# Designing a minibinder for a Flavobacteriia transcription elongation factor

This site asks one small protein to suit two kinds of surface. The target's helices mix greasy side chains with charged ones, while its strands and loops present aromatic rings among polar groups. A binder has to cover the oily parts and still accommodate the charges and hydrogen-bonding groups around them.

The target is a transcription elongation factor from Flavobacteriia, possibly a single domain of it: MLKINVVNKCEEVIQGSINRYKERVQELSDSLADNDASNDAEDDDGSGELMADFERYNNLKDEHEKLKRAFENISYGSGKTAVTEGALVSTDTNVFLISVSLGELTTDEGDKCFVISSNAPIYEAMKGLTTGDSFTFNGVTRRIIQIN

The starting binder has 66 residues: MSEELKKALKEISEINSKYSFESSGEGEYKEEKKKGLKEFEKLLEKYKDDKEVVDNILFYYYIMKY

Modelled complex:
Amino acid sequence: MLKINVVNKCEEVIQGSINRYKERVQELSDSLADNDASNDAEDDDGSGELMADFERYNNLKDEHEKLKRAFENISYGSGKTAVTEGALVSTDTNVFLISVSLGELTTDEGDKCFVISSNAPIYEAMKGLTTGDSFTFNGVTRRIIQIN
Amino acid sequence: MSEELKKALKEISEINSKYSFESSGEGEYKEEKKKGLKEFEKLLEKYKDDKEVVDNILFYYYIMKY
């Protein structure tokens, strides 16, 4: 599993979510402009519902842009030797990227990775460990095979 | 692998896929994962007497939750 493929997939899914919310915001913006141009006894419930949806999707877009910034502020560079933020941790059973909370991802190459934040309890169990160390989480012991 | 574990892993996979970050595209991921977490809680009750299954459910549960 190549670390760059995992990092690229993370960026792709985060950016994809932002792009979808931007499209929704633009569609609602266009609908609000059409409604305003009508300039008469508009259905206030319809206009209020459009505005509420516009605000909701705009907030979702802003939230995911913050997620993207958090993702980008993490260093993924070579030379990681311990389980720290930005490390790709390969164990005998699973592979983890210490990043933001995205859950399970499958790369375009078909590799499965669990993308977790430093707030995840399983990170606390492995934090600071090095290759050859073992950790136990919820009764399951894993051995660290490689850190990138 | 036991037949019971095979069945549970399929159910876990279905929940994990349905409520993933990538699958939440039209909805709000925060709300979708709440639904997924409730489904995992149902699986925990269903399989409560099988420690190996419970350990597997808890792994995915905590990955989704945090």

All structures and outcomes here are computed predictions, and none has been checked by experiment. Each design mutates the running best and is compared with it.

## 1. E22R and G25K

Binder Glu22 forms a salt bridge with target Lys9 and packs on Val13, while loop neighbor Gly25 grazes target Arg20 and Tyr21. Do E22R and G25K undermine the starting interface?

Yes, predicted binding falls sharply, and both are dropped. Arg22 keeps the Val13 contact but puts a positive charge near Lys9, and Lys25 finds no steady partner. Repulsion is a plausible cause, though either mutation could contribute.

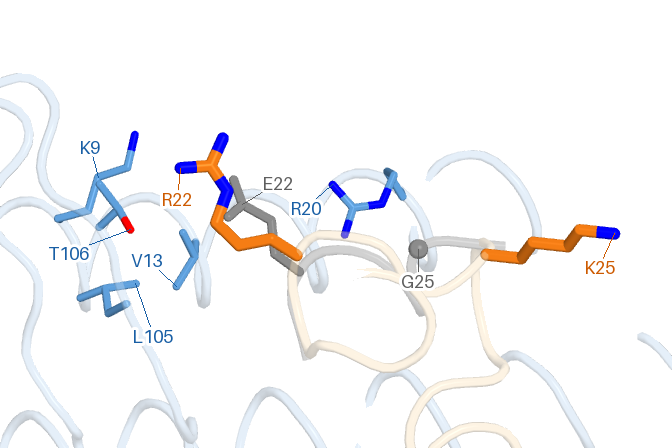
E22R and G25K near target Lys9, Val13 and Arg20, with old side chains gray, new ones orange and target residues blue. Throughout, dashed lines are the polar contacts of just the one model drawn; some don't hold up in repeat predictions, and the text doesn't count them.

## 2. E28D

Binder Glu28, in the same loop, rests on target Leu60, close to the like charge of target Glu63. With E28D, would the binder be expected to hold on more firmly?

Yes, more firmly, and this design becomes the running best. The shorter Asp28 still reaches Leu60 without crowding Glu63, which may ease repulsion.

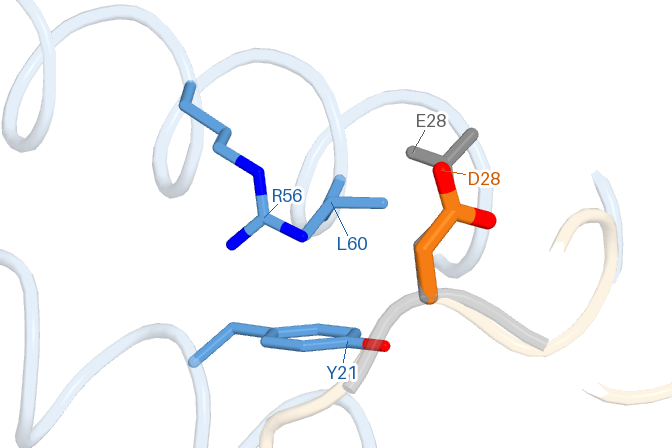
E28D beside target Tyr21, Arg56 and Leu60.

## 3. G25Y and D28E

The backbone of binder Gly25 now hydrogen-bonds to target Arg20, and Asp28 lies against target Leu60. Do G25Y and D28E make a better binder?

No, the prediction is for a worse one, so neither stays. Tyr25 packs on Arg20 in place of the hydrogen bond, and Glu28 still meets Leu60. Undoing the earlier gain could explain the loss, leaving the tyrosine's effect uncertain.

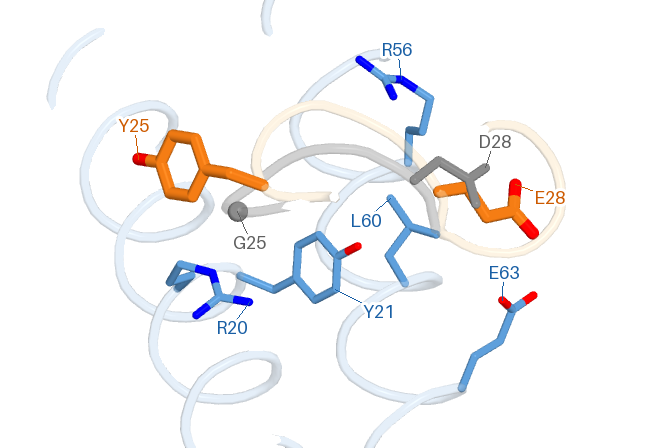
G25Y and D28E near target Arg20, Tyr21, Leu60 and Glu63.

## 4. G27L and D55N

Binder Gly27 makes a backbone hydrogen bond to target Tyr21. Asp55, on the binder's third helix, only brushes target Asn138, Gly139 and Val140. Should you prioritize G27L with D55N?

Yes, predicted binding rises, and both enter the running best. Leu27 preserves the backbone bond, Asn55 hydrogen-bonds to the backbone of Asn138, and binder Ile63 gains contact with target Ile116. An amide can donate a hydrogen bond where a carboxylate cannot, which may help, but the two mutations are not separated.

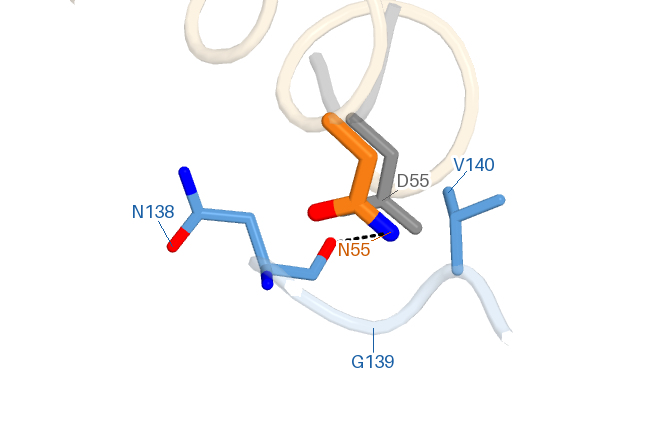
D55N beside target Asn138, Gly139 and Val140.

## 5. D28W and Y60V

Binder Asp28 touches target Leu60, and binder Tyr60, on the third helix, packs against target Phe114. Would a design with D28W and Y60V bind less well?

Yes, far less well by prediction, and it is discarded. Neither new residue keeps a steady contact, and the salt bridge to target Lys9 disappears. Tryptophan may be too bulky for its place, and valine too short to reach Phe114.

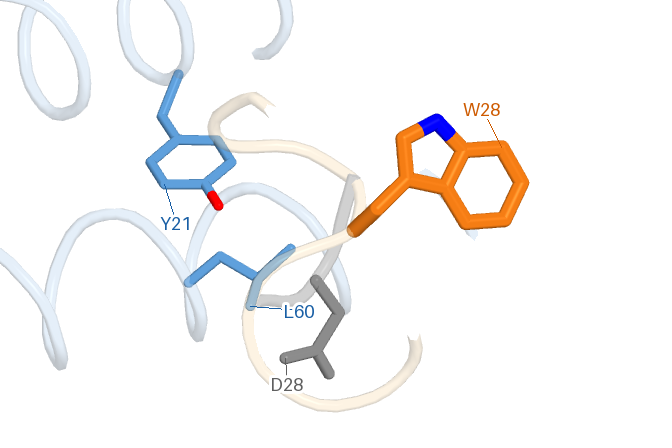
D28W near target Tyr21 and Leu60.

## 6. Y66L

The binder's last residue, Tyr66, packs on target Ala120 and Pro121, while its backbone hydrogen-bonds to target Ser101 and Ser117. Does Y66L undermine this arrangement?

Yes, computed binding drops steeply, so tyrosine stays. Leu66 keeps Ser101 and Pro121 but loses the other two partners. A broad, flat ring probably covers this patch better than a branched chain does.

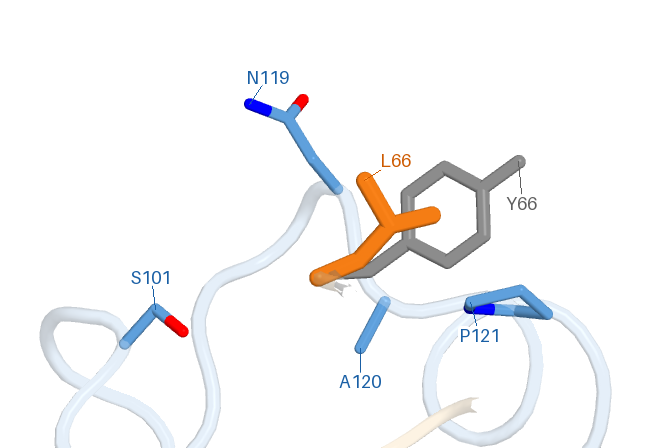
Y66L near target Ser101, Ala120 and Pro121.

## 7. E26Q, D28E and Y29E

Binder Glu26 skims target Arg20, Tyr21, Arg24 and Tyr57. Binder Asp28 sits on target Leu60, and Tyr29, in the second helix, grazes target Tyr21. Would E26Q, D28E and Y29E tighten the hold?

No, the predicted hold is much weaker, and all three are dropped. Gln26 remains peripheral, Glu28 pairs with target Arg56 and Tyr57, and Glu29 hydrogen-bonds to target His64. Meanwhile, binder Phe21 loses contact with target Ile14 and Ser17. The new polar bonds may come at the expense of packing.

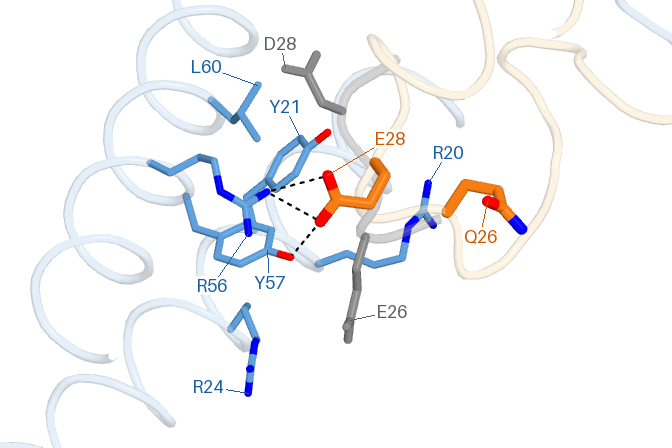
E26Q and D28E near target Arg20, Arg56, Tyr57 and Leu60.

## 8. F21Y

Binder Phe21 reaches from the loop into a pocket of target Val13, Ile14, Ser17, His64, Leu67 and Leu102. Does F21Y make a better binder?

No, predicted binding is about the same, and the running best stands. Tyrosine retains the packing and adds hydrogen bonds to Ser17 and His64, while binder Lys30 loses its salt bridge to target Glu63. The new bonds may only repay the cost of taking a hydroxyl out of water.

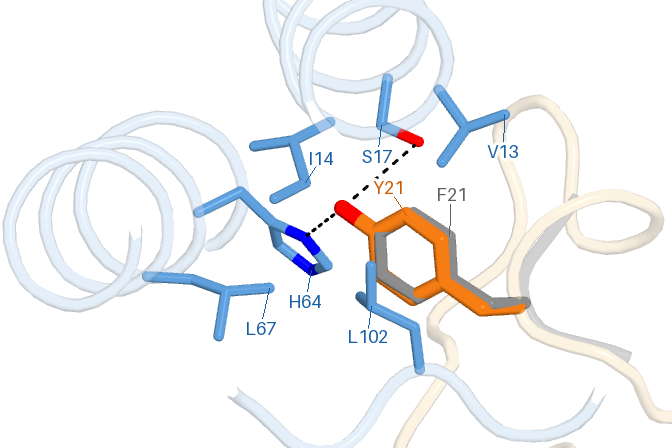
F21Y among target Val13, Ile14, Ser17, His64, Leu67 and Leu102.

## 9. F21P, E22Y and N55Q

Binder Phe21 fills that pocket, Glu22 pairs with target Lys9, and Asn55 bonds to the backbone of target Asn138. Do F21P, E22Y and N55Q deserve priority?

No, modelled binding falls, and none is kept. Pro21 has no lasting contact, although Tyr22 takes over part of the pocket at target Val13, His64 and Leu102. Gln55 bonds to the backbone of target Gly139 instead. The neighboring ring may compensate only partly for the missing one.

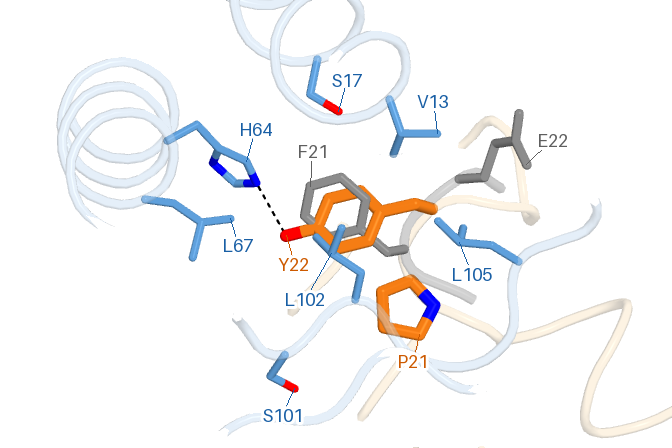
F21P and E22Y near target Val13, His64, Leu67 and Leu102.

## 10. F21L and F59M

Besides Phe21 in its pocket, the binder has Phe59 on the third helix, against target Phe96, Phe114, Ile122 and Arg142. Would F21L with F59M bind less well?

Yes, the predicted loss is large, and both are rejected. Leu21 packs only on target Val13 and Ser17, with a backbone bond to Arg20, and Met59 retains only Phe114. Thinner packing at both patches is the likely cause.

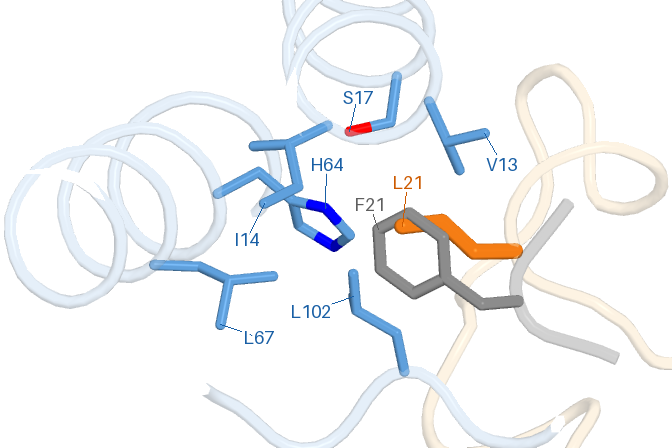
F21L among target Val13, Ile14, Ser17, His64, Leu67 and Leu102.

## 11. E26D and F59L

Binder Glu26 lies loosely near target Arg24, and Phe59 occupies the patch around target Phe114. Do E26D and F59L undermine the running best?

No, the design keeps pace in the prediction, without replacing it. Asp26 forms a salt bridge with Arg24, and Leu59 holds Phe114 and Arg142 of the target. Leucine may suffice here, unless the new bridge masks a loss.

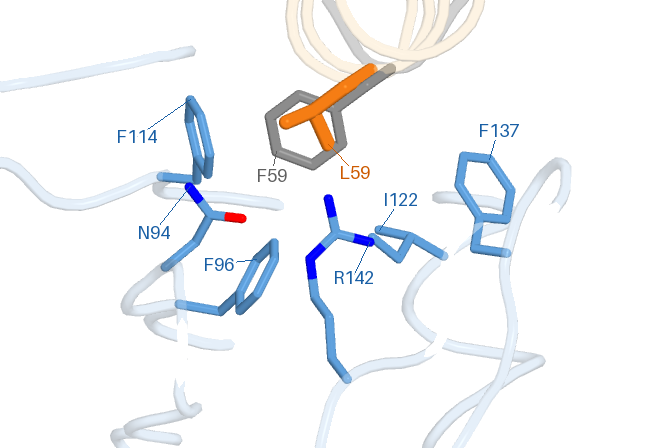
F59L near target Phe96, Phe114, Ile122 and Arg142.

## 12. E26D

Binder Glu26 again starts with only glancing contacts around target Arg20 and Arg24. Would E26D alone give a firmer hold?

No, the expected hold is about as firm, so the running best is unchanged. The Arg24 bridge forms again but seems worth little, perhaps because water competes for both charges. This suggests that F59L is itself tolerated.

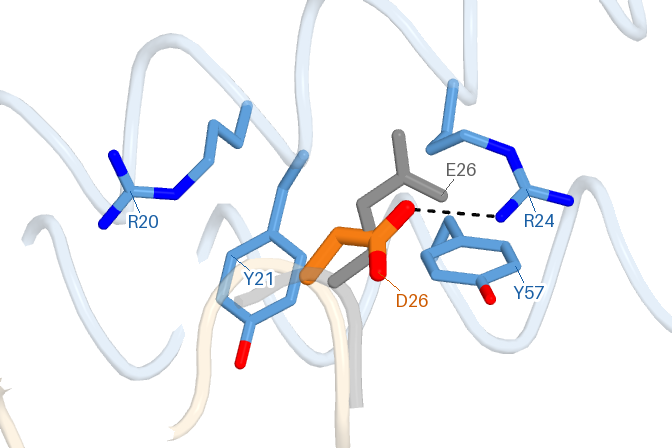
E26D near target Arg20, Tyr21, Arg24 and Tyr57.

## 13. F21Y, E26D and L58K

Binder Phe21 occupies the pocket, Glu26 hovers near target Arg20, and Leu58, on the third helix, packs on target Asn138. Do F21Y, E26D and L58K make a better binder?

Yes, by prediction they do, giving a new running best. Tyr21 keeps its packing, hydrogen-bonds to target His64 and forms a backbone-to-backbone bond with target Leu102. Asp26 rests on Arg20, and Lys58 on Asn138. F21Y and E26D are each neutral alone, so the gain could come from L58K or from the combination.

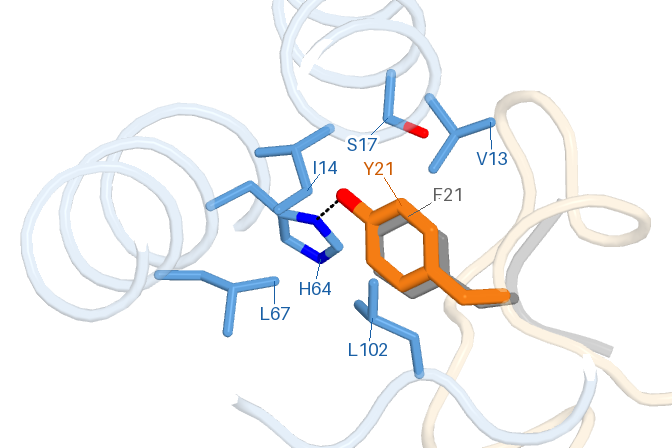
F21Y among target Val13, Ser17, His64, Leu67 and Leu102.

## 14. N16T, Y21A and D26K

Binder Asn16, on the first helix, packs on target Glu104 and Phe114. Binder Tyr21 fills the pocket, and Asp26 touches target Arg20. Should you prioritize N16T, Y21A and D26K?

No, predicted binding falls, and they are set aside. Thr16 keeps both contacts and adds a hydrogen bond to Glu104, but Lys26 hardly meets Arg20, and Ala21 retains only target Leu102. The vacated pocket is a likely contributor.

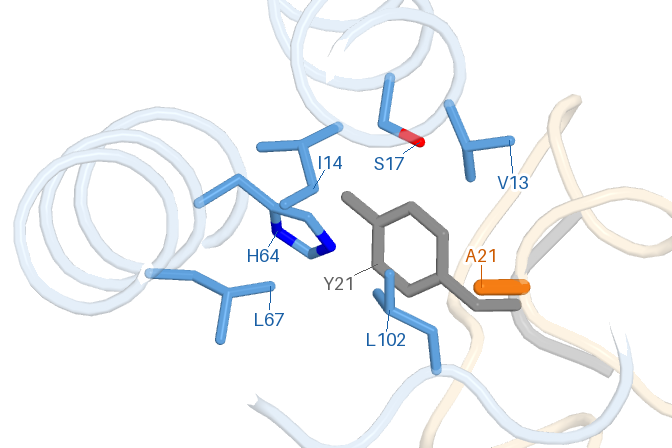
Y21A among target Val13, Ile14, Ser17, His64, Leu67 and Leu102.

## 15. D26E

Binder Asp26 lies against target Arg20. Would D26E bind less well?

No, it is predicted to bind about as well, and aspartate stays. Glu26 keeps that contact and adds a salt bridge to target Arg24, which again appears to count for little.

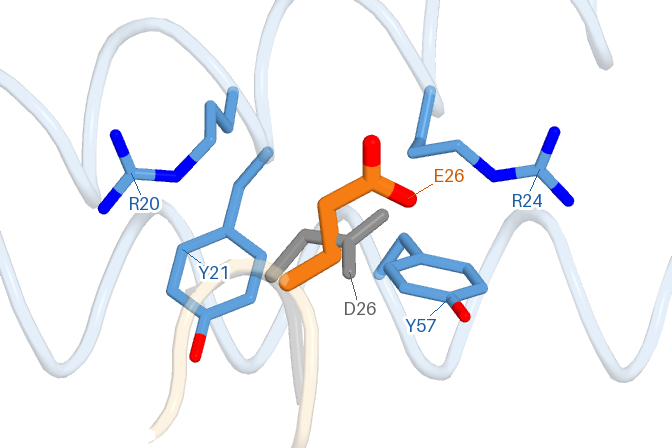
D26E near target Arg20, Tyr21, Arg24 and Tyr57.

## 16. Y21F and E22A

Binder Tyr21 bonds to target His64 and Leu102. Binder Glu22 pairs with target Lys9, packs on Val13 and bonds to the backbone of Thr106. Do Y21F and E22A undermine these interactions?

Yes, modelled binding weakens, and neither is kept. Phe21 fills the pocket without either hydrogen bond, and Ala22 only brushes target Val13 and Leu105. Since the two rings perform alike in design 8, alanine is the likelier cause, though this is not isolated.

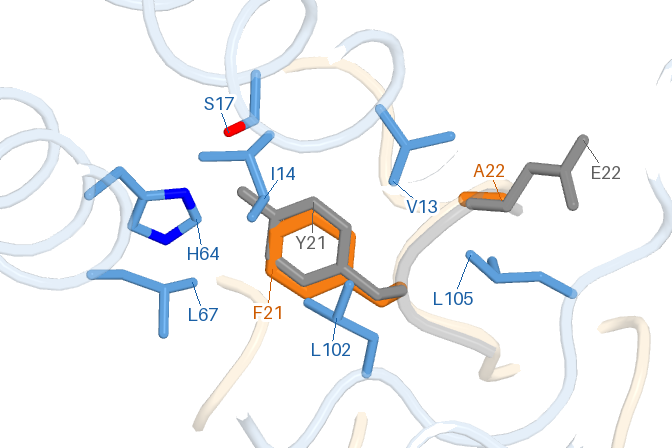
Y21F and E22A near target Val13, His64, Leu102 and Leu105.

## 17. E22Q

Binder Glu22 contacts target Lys9, Val13 and Thr106. Would E22Q strengthen the hold?

No, predicted binding is about the same, and glutamate stays. Gln22 loses the salt bridge but keeps the Val13 packing and the Thr106 bond, suggesting that reach and hydrogen bonding matter more here than negative charge.

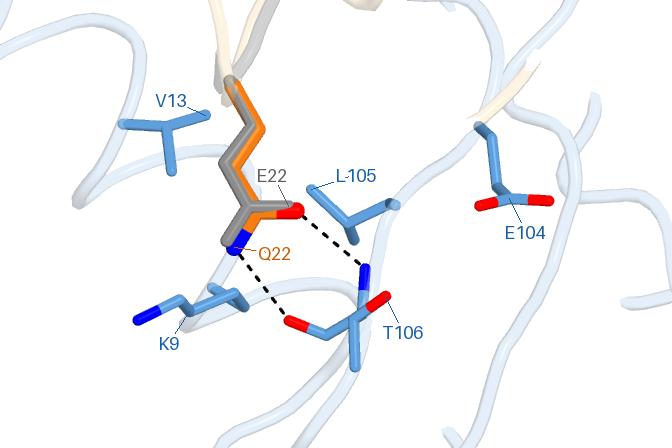
E22Q near target Lys9, Val13 and Thr106.

## The best design and what this target wants

Design 13 is the overall best, carrying F21Y, E26D, G27L, E28D, D55N and L58K. Its interface is modelled with confidence, and it is predicted to bind far better than the start.

Its sequence is: MSEELKKALKEISEINSKYSYESSGDLDYKEEKKKGLKEFEKLLEKYKDDKEVVNNIKFYYYIMKY

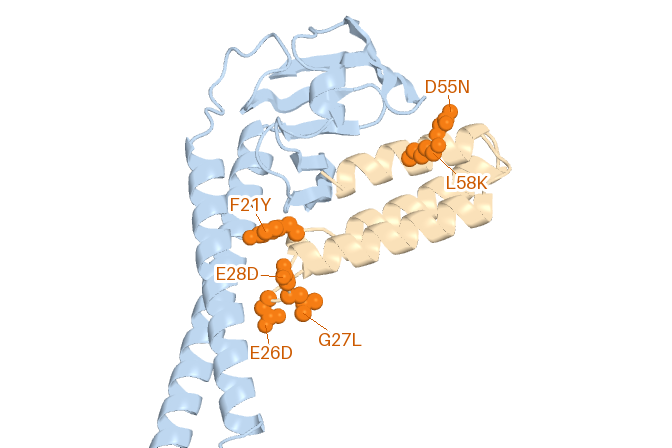
The final complex, with the target pale blue, the binder pale orange and side chains that differ from the start as orange spheres.

In the binder's loop, the predictions favor phenylalanine or tyrosine at 21 to fill the pocket beside target His64 and Leu102. They favor glutamate or glutamine at 22, reaching target Val13 and Thr106, and aspartate over glutamate at 28, beside target Leu60. Either acid serves at 26.

At the binder's other end, they favor tyrosine at 66 against target Ala120 and Pro121. The best design covers the patch around target Phe114 and Ile122 with Phe59, Tyr60 and Ile63, and leucine appears acceptable at 59. Leu27, Asn55 and Lys58 are supported only as parts of combinations.

The predictions argue against leucine at 66 and, from combined mutations, against nonaromatic residues at 21, arginine or alanine at 22, and replacing Gly25 or shortening Tyr60. They give no reason to trade packing for extra salt bridges.